# Designing a nanobody against a putative Ran-binding protein 1

The target is a putative eukaryotic Ran-binding protein 1, possibly a single domain of it.

Target sequence: MADGKAENELMEIEEIAVSDGGAARFAPVEVKSGEEKYNIVWEETGKLLRFDEGENAWKERGQGMAKILQKKEDSGVYMFVFRREGVGKLAAQHYLLRGMTIKVHPQSEKALLWTAFKDYSDDEEGFPERFVLRFASKELADSGLKAFNDALSKTTT

Starting nanobody, numbered sequentially along the chain: QVQLQESGGGLVQAGGSLRLSCAASGTLDGFILLGWYRQAPGKEREFVAAIVSGFMTNYADSVKGRFTISRDNAKNTVYLQMNSLKPEDTAVYYCAVVFVVSPDRELYVYWGQGTQVTVSS

Predicted structure:
Amino acid sequence: MADGKAENELMEIEEIAVSDGGAARFAPVEVKSGEEKYNIVWEETGKLLRFDEGENAWKERGQGMAKILQKKEDSGVYMFVFRREGVGKLAAQHYLLRGMTIKVHPQSEKALLWTAFKDYSDDEEGFPERFVLRFASKELADSGLKAFNDALSKTTT
Amino acid sequence: QVQLQESGGGLVQAGGSLRLSCAASGTLDGFILLGWYRQAPGKEREFVAAIVSGFMTNYADSVKGRFTISRDNAKNTVYLQMNSLKPEDTAVYYCAVVFVVSPDRELYVYWGQGTQVTVSS
């Protein structure tokens, strides 16, 4: 609760595996994201936008890393994840299911457009969301399109 | 836990119609995808049609305009109305429901046993 100030100081110290007293060093603690259960089958940087139905407008979710993940213990399960650069805040997370479609954005060959059936980035229950992912080049967008379609063709559902 | 049982398959002449039913035992509340897949001999299972949470209905291009998916919530049953059937629609048809369960956000898929549809020329 209280807060951002105290946590900043503690984050540098408290959740931290402390070794001995001589040279206490904060060990890197990676936030468990659920991604450790998956292999990365494609990744690329880009800018993510999400459609805001209330404002009838595309809103920036951030610059960061997009990944398509395949579950280690079930190769027929694929998930899309986008994390903002910096601390890696989750800006998109949803399974890839065969009924989904993805296409090149009609207004930009550097961007992909799709609808997620339920995205979980903002809450536990998930909501349908529309996304645009803009890449640095057409070639990168084409690579993403191929990776999405490959996953959709291989997912069990 | 959900169990699914398909019915309504059979032999039909090309151009004919069939209606498949999928009765669920257990709740379908919170599904992300509820629908039909099919598998022809020697081929991989393919998507046919689904009701998607938050979105109306979704159809494979090969069946669009000929097949209609619908649901009767009171009977906990999903239907696939198949019209203008073609020999290439011959397959075992499977009902499936997909959930994502909080808090672990794990994907759970439940399948029926399948019902055979055979379309003769």

All structures and binding outcomes here are computed predictions, not measurements.

## Mutant 1

Q: The starting nanobody is our template. Its CDR2 residue Phe55 has no steady contact, while CDR3's Val100 rests against target Tyr95 and Tyr120. What does Phe55Tyr/Val100Ser do?

A: Predicted affinity falls, so the template stays. Tyr55 remains unengaged. Ser100 touches and hydrogen-bonds to Tyr120 but loses Tyr95, suggesting that this aromatic patch prefers a nonpolar partner.

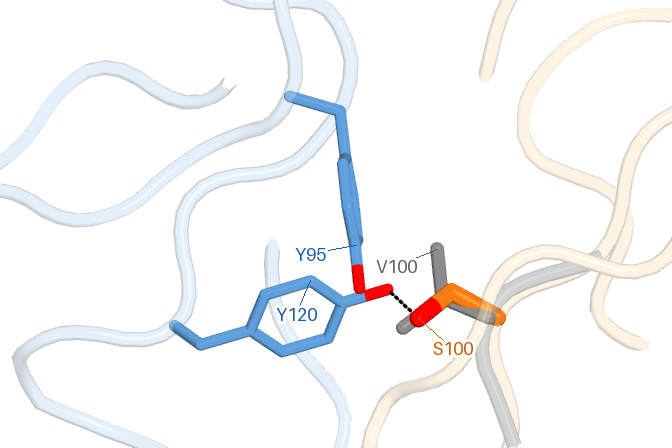
Val100Ser beside target Tyr95 and Tyr120, with the old side chain gray, the new one orange and target residues blue. Dashes in these pictures mark polar contacts in a single prediction; the text goes by what most predictions agree on, which may be fewer bonds.

## Mutant 2

Q: Leu33 in CDR1 touches target Leu97. Arg105 in CDR3 hydrogen-bonds to target Gln93 and the backbone of Tyr120, lies against Tyr120, and forms a backbone hydrogen bond with Tyr95. What follows from Leu33Asp/Arg105Tyr?

A: The pair is predicted to destabilize the complex greatly and is dropped. No reliable binding arrangement emerges. A charge beside leucine could be costly, as could losing arginine's hydrogen bonds.

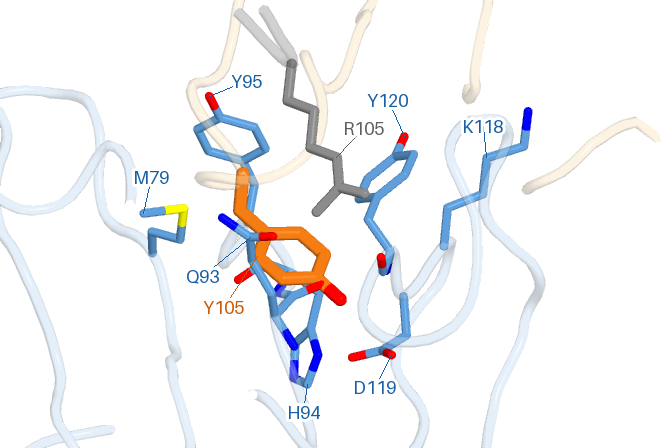
Arg105Tyr laid onto the template's pose, near target Gln93, Tyr95 and Tyr120.

## Mutant 3

Q: Gly30 in CDR1 grazes target Lys118, and Glu106 in CDR3 forms salt bridges with target Lys37 and Lys71. How does Gly30Asn/Glu106Asp fare?

A: It is expected to be a stronger binder and becomes the template. Asn30 makes a backbone hydrogen bond with Lys118, and the binder's Ser53 gains a bond to target Phe117's backbone. These may outweigh Asp106 pairing only with Lys37.

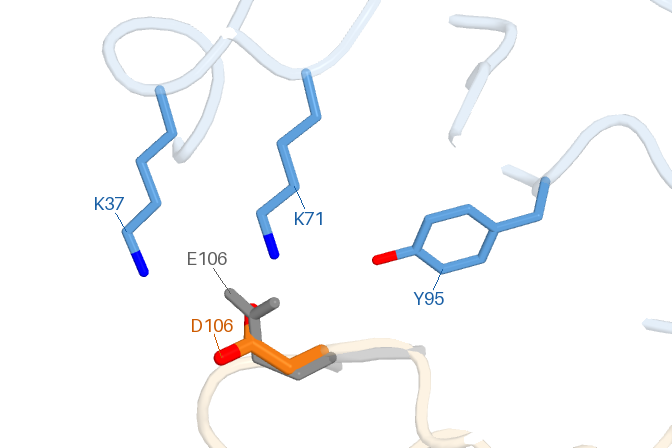
Glu106Asp with target Lys37, Lys71 and Tyr95.

## Mutant 4

Q: In CDR3, Val98 sits against target Thr157, and Ser102 hydrogen-bonds to the backbone of target Glu124. What happens with Val98Gly/Ser102Asn?

A: Predicted affinity falls sharply, with no dependable model of the complex, and we keep the template. Glycine may remove packing and loosen the loop, or asparagine may fit poorly.

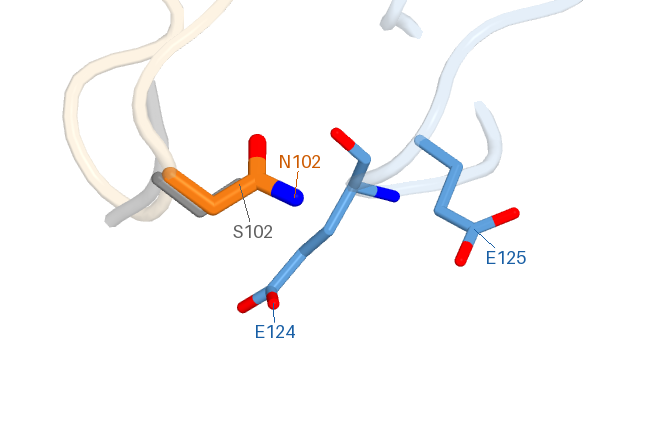
Ser102Asn laid onto the template's pose, near target Glu124 and Glu125.

## Mutant 5

Q: Phe31 in CDR1 only brushes target Lys118. Asn58 in CDR2 touches target Gly99 and hydrogen-bonds to its backbone. What do you expect from Phe31Ile/Asn58Thr?

A: Predicted affinity rises greatly, giving a new template. Ile31 takes over the backbone hydrogen bond to Lys118 from Asn30. Thr58 keeps the Gly99 bond and adds contact with target Phe117, plausibly because threonine offers both a hydroxyl and a methyl group.

Elsewhere, binder Leu33 meets Phe117, Val98 meets target Leu97, and Asp106 reaches target Lys71. The gain may be spread across the interface.

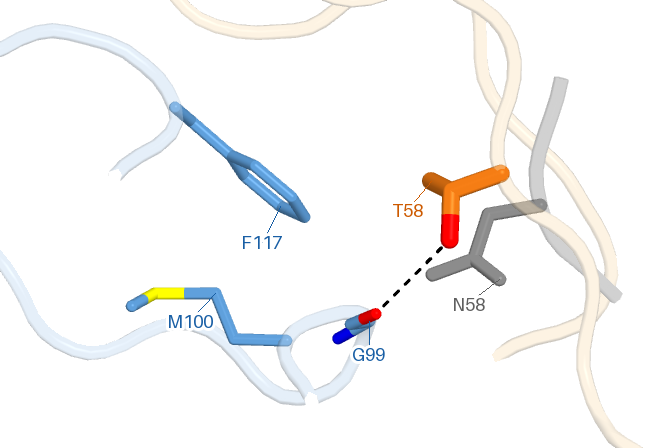
Asn58Thr with target Gly99, Met100 and Phe117.

## Mutant 6

Q: Leu33 in CDR1 and Val52 in CDR2 both lean on target Phe117. Where does Leu33Tyr/Val52Thr take us?

A: It is predicted to stabilize the complex, and both changes are carried forward. Thr52 stays on Phe117. Tyr33 spans target Leu97 and Phe117 and hydrogen-bonds to the backbone of Thr157, so a ring with a polar tip seems well suited here.

Binder Tyr37, Met56 and Leu107 gain contacts with target Arg98, Phe117 and Leu97, respectively, while some packing against Lys118 and Pro128 is lost.

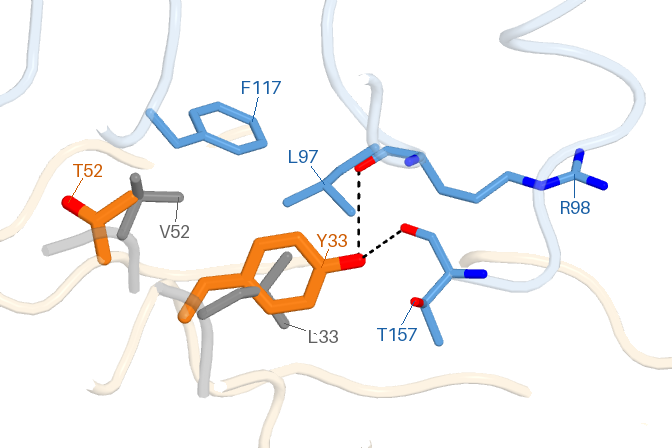
Leu33Tyr/Val52Thr with target Leu97, Arg98, Phe117 and Thr157.

## Mutant 7

Q: Met56 in CDR2 covers target Thr115 and Phe117, and Val109 in CDR3 touches target Thr157. What is the effect of Met56Ile/Val109Ser?

A: We expect a weaker binder and retain the template. Both replacements only skim their partners, probably for lack of reach or bulk. Although binder Arg105 gains contact with target Glu124, framework Tyr37 and Trp111 lose Thr157, and Asp106 loses its bridge to target Lys37.

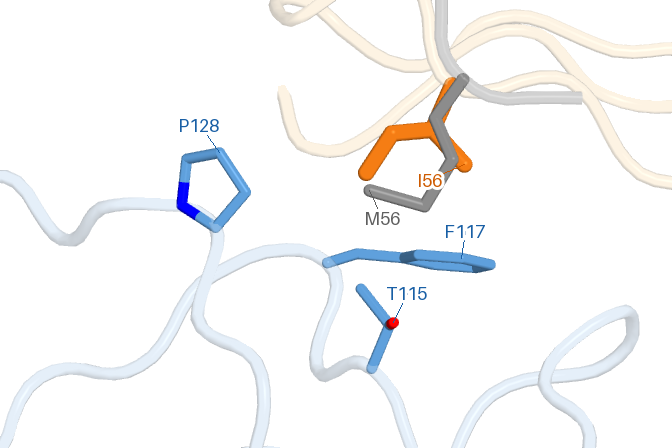
Met56Ile with target Thr115, Phe117 and Pro128.

## Mutant 8

Q: Ile32 in CDR1 contacts target Leu97 and Phe117. Leu107 in CDR3 nestles against target Val77, Tyr95 and Leu97, with a backbone hydrogen bond to Tyr95. What about Ile32Pro/Leu107Val?

A: Predicted affinity falls steeply, no trustworthy pose is found, and the template stands. Proline may distort CDR1, and valine may be too short for its hydrophobic site.

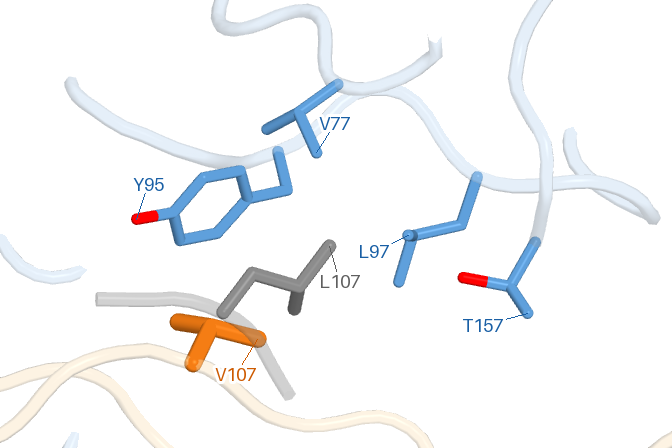
Leu107Val laid onto the template's pose, near target Val77, Tyr95, Leu97 and Thr157.

## Mutant 9

Q: In CDR3, Val101 has no lasting contact, while Asp104 forms a salt bridge with target Lys37. How does Val101Ser/Asp104Thr compare?

A: Predicted affinity is essentially unchanged, and the template remains. Neither new residue steadily touches the target. The lost bridge appears dispensable, perhaps because the binder's Asp106 can also pair with Lys37.

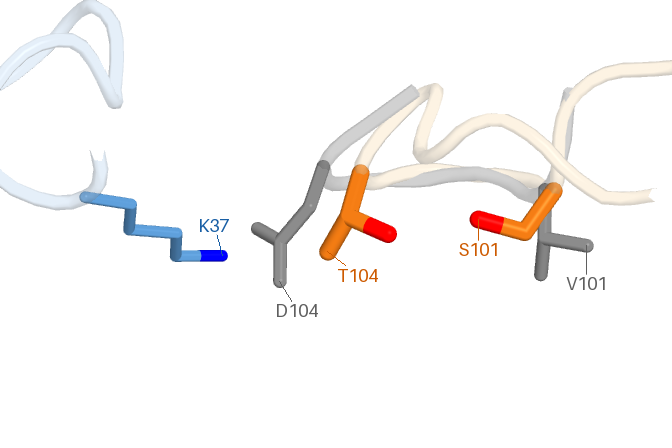
Val101Ser/Asp104Thr with target Lys37.

## Mutant 10

Q: Asp106 in CDR3 bridges to target Lys37 and Lys71, while nearby binder Tyr108 has no steady partner. What comes of Asp106Glu/Tyr108His?

A: The complex is predicted to be about as stable, so we keep the template. Glu106 pairs with Lys71 alone, and His108 stays unengaged. Either acid seems acceptable, which suggests that mutant 3's gain owed more to Asn30.

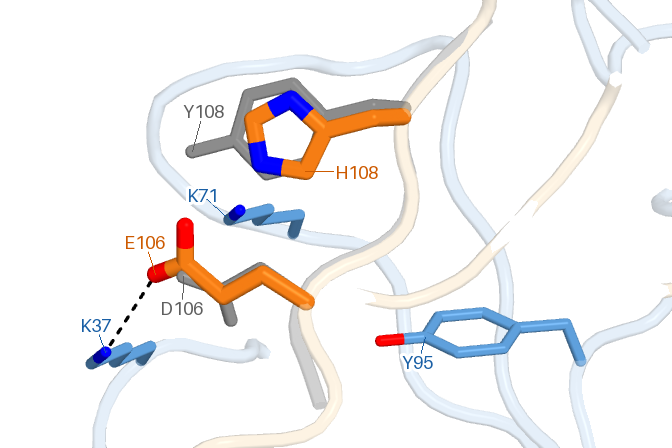
Asp106Glu/Tyr108His with target Lys37, Lys71 and Tyr95.

## Mutant 11

Q: Ile31 in CDR1 makes a backbone hydrogen bond with target Lys118. Thr58 in CDR2 touches target Gly99 and Phe117 and bonds to Gly99's backbone. What does Ile31Glu/Thr58Trp bring?

A: A much weaker binder is expected, and it is set aside. Glu31 preserves the backbone bond, but Trp58 keeps only Phe117. Binder Tyr37, Thr52 and Val98 lose contact with target Arg98, Phe117 and Leu97, respectively. Tryptophan's bulk may push the surfaces apart, though glutamate could contribute.

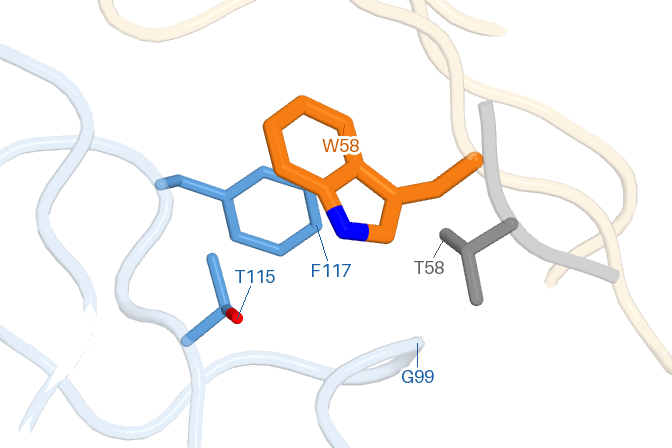
Thr58Trp with target Gly99, Thr115 and Phe117.

## Mutant 12

Q: Thr52 in CDR2 rests on target Phe117, and Asp104 in CDR3 pairs with target Lys37. What results from Thr52Val/Asp104Asn?

A: The pair is predicted to destabilize the complex and is not kept. Val52 still touches Phe117, while Asn104 has no steady contact. Mutant 9 tolerated losing that salt bridge, hinting that threonine is preferable at 52, but the contacts do not explain why.

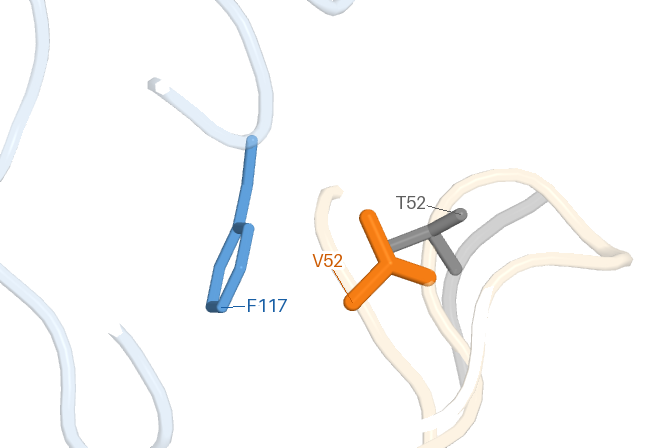
Thr52Val with target Phe117.

## Mutant 13

Q: In CDR3, Arg105 lies along target Tyr120 and hydrogen-bonds to Gln93, Tyr95 and Asp123. Asp106 pairs with target Lys37 and Lys71. How does Arg105Phe/Asp106Tyr perform?

A: Predicted affinity falls a long way, leaving the template in place. Phe105 keeps the backbone bond to Tyr95 and touches target Tyr120 and Glu124, but loses the Gln93 and Asp123 bonds. Tyr106 offers Lys37 a hydrogen bond without a salt bridge. Binder Asn30 gains bonds to target Lys118 and Glu124, apparently too little to replace the charged side chains.

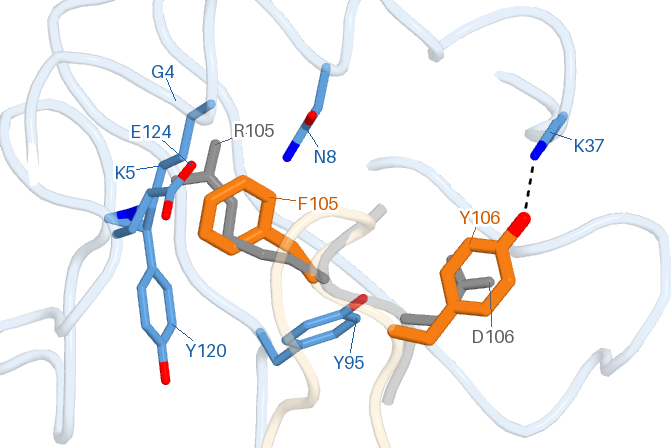
Arg105Phe/Asp106Tyr with target Lys37, Tyr95, Tyr120 and Glu124.

## Mutant 14

Q: Tyr33 in CDR1 spans target Leu97 and Phe117 and bonds to Thr157's backbone, while Thr52 in CDR2 touches Phe117. What should Tyr33Val/Thr52Lys do?

A: It is predicted to destabilize the complex severely and is discarded. The modelled arrangement is unreliable. Valine lacks tyrosine's reach and hydroxyl, and lysine may force a long, charged chain into a nonpolar site.

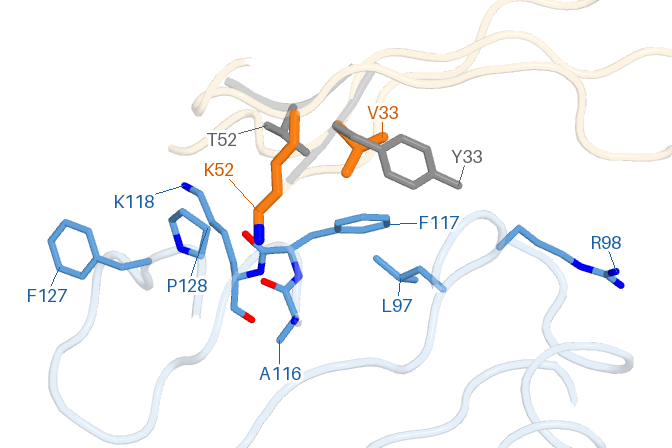
Tyr33Val/Thr52Lys laid onto the template's pose, near target Leu97, Arg98 and Phe117.

## Mutant 15

Q: Ile32 in CDR1 sits against target Leu97 and Phe117, and Asp106 in CDR3 bridges to target Lys37 and Lys71. What is your guess for Ile32Leu/Asp106Gly?

A: This is expected to be a far weaker binder, so the template holds. Leu32 keeps Leu97 but trades Phe117 for target Lys118 and Tyr120. Gly106 forms no salt bridges and merely grazes target Tyr95. Binder Tyr37 and Trp111 lose target Thr157, and Val98 loses Leu97. Altered packing, lost charge and a looser loop could all contribute.

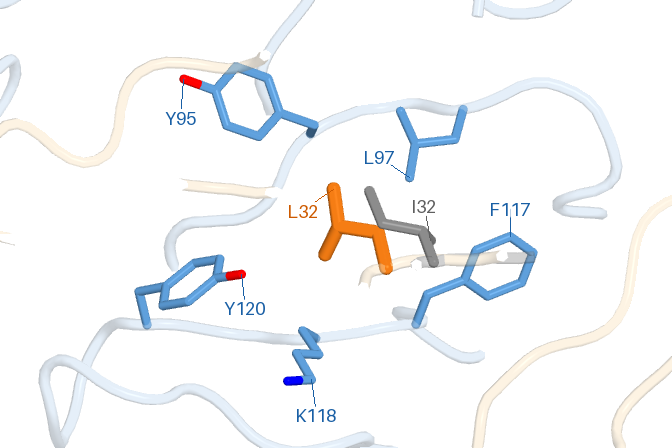
Ile32Leu with target Tyr95, Leu97, Phe117, Lys118 and Tyr120.

## What the target wants

The best design is mutant 6, carrying Gly30Asn/Phe31Ile/Leu33Tyr/Val52Thr/Asn58Thr/Glu106Asp. Its interface is modelled with confidence, and its predicted affinity is far above that of the start.

Final sequence: QVQLQESGGGLVQAGGSLRLSCAASGTLDNIIYLGWYRQAPGKEREFVAAITSGFMTTYADSVKGRFTISRDNAKNTVYLQMNSLKPEDTAVYYCAVVFVVSPDRDLYVYWGQGTQVTVSS

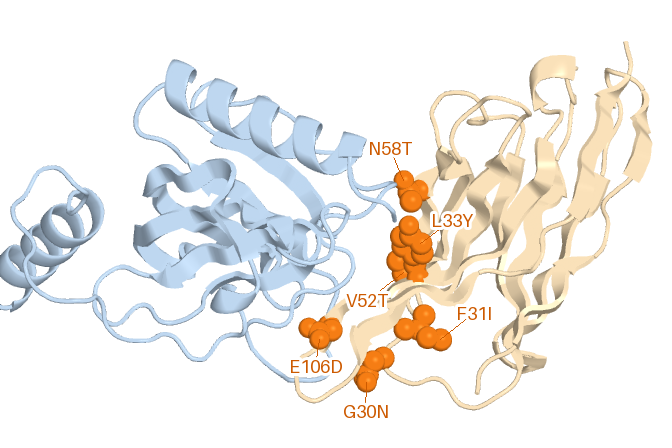
The final complex, with the target pale blue, the binder pale orange and side chains that differ from the start as orange spheres.

Because changes came in pairs, preferences at single positions are inferences. Around target Leu97 and Phe117, the predictions favor close packing: binder Ile32, Tyr33 with its hydrogen-bonding tip, a long Met56, and compact threonines at 52 and 58, the latter bonding to target Gly99. Binder Ile31 adds a backbone bond to target Lys118.

Around target Tyr95, they favor nonpolar Val100 and Leu107 in CDR3, arginine at 105 for hydrogen bonding, and either acid at 106 facing target Lys37 and Lys71. Binder Val98 and Val109, with framework Tyr37 and Trp111, enclose target Thr157, while framework Phe47 covers target Arg98 and Gly99. Binder positions 101 and 108 look more permissive, as may 104.

The predictions argue against shrinking the binder's nonpolar contact residues, putting charge at 33 or 52, proline at 32 or a bulky ring at 58, and stripping the charges from 105 and 106.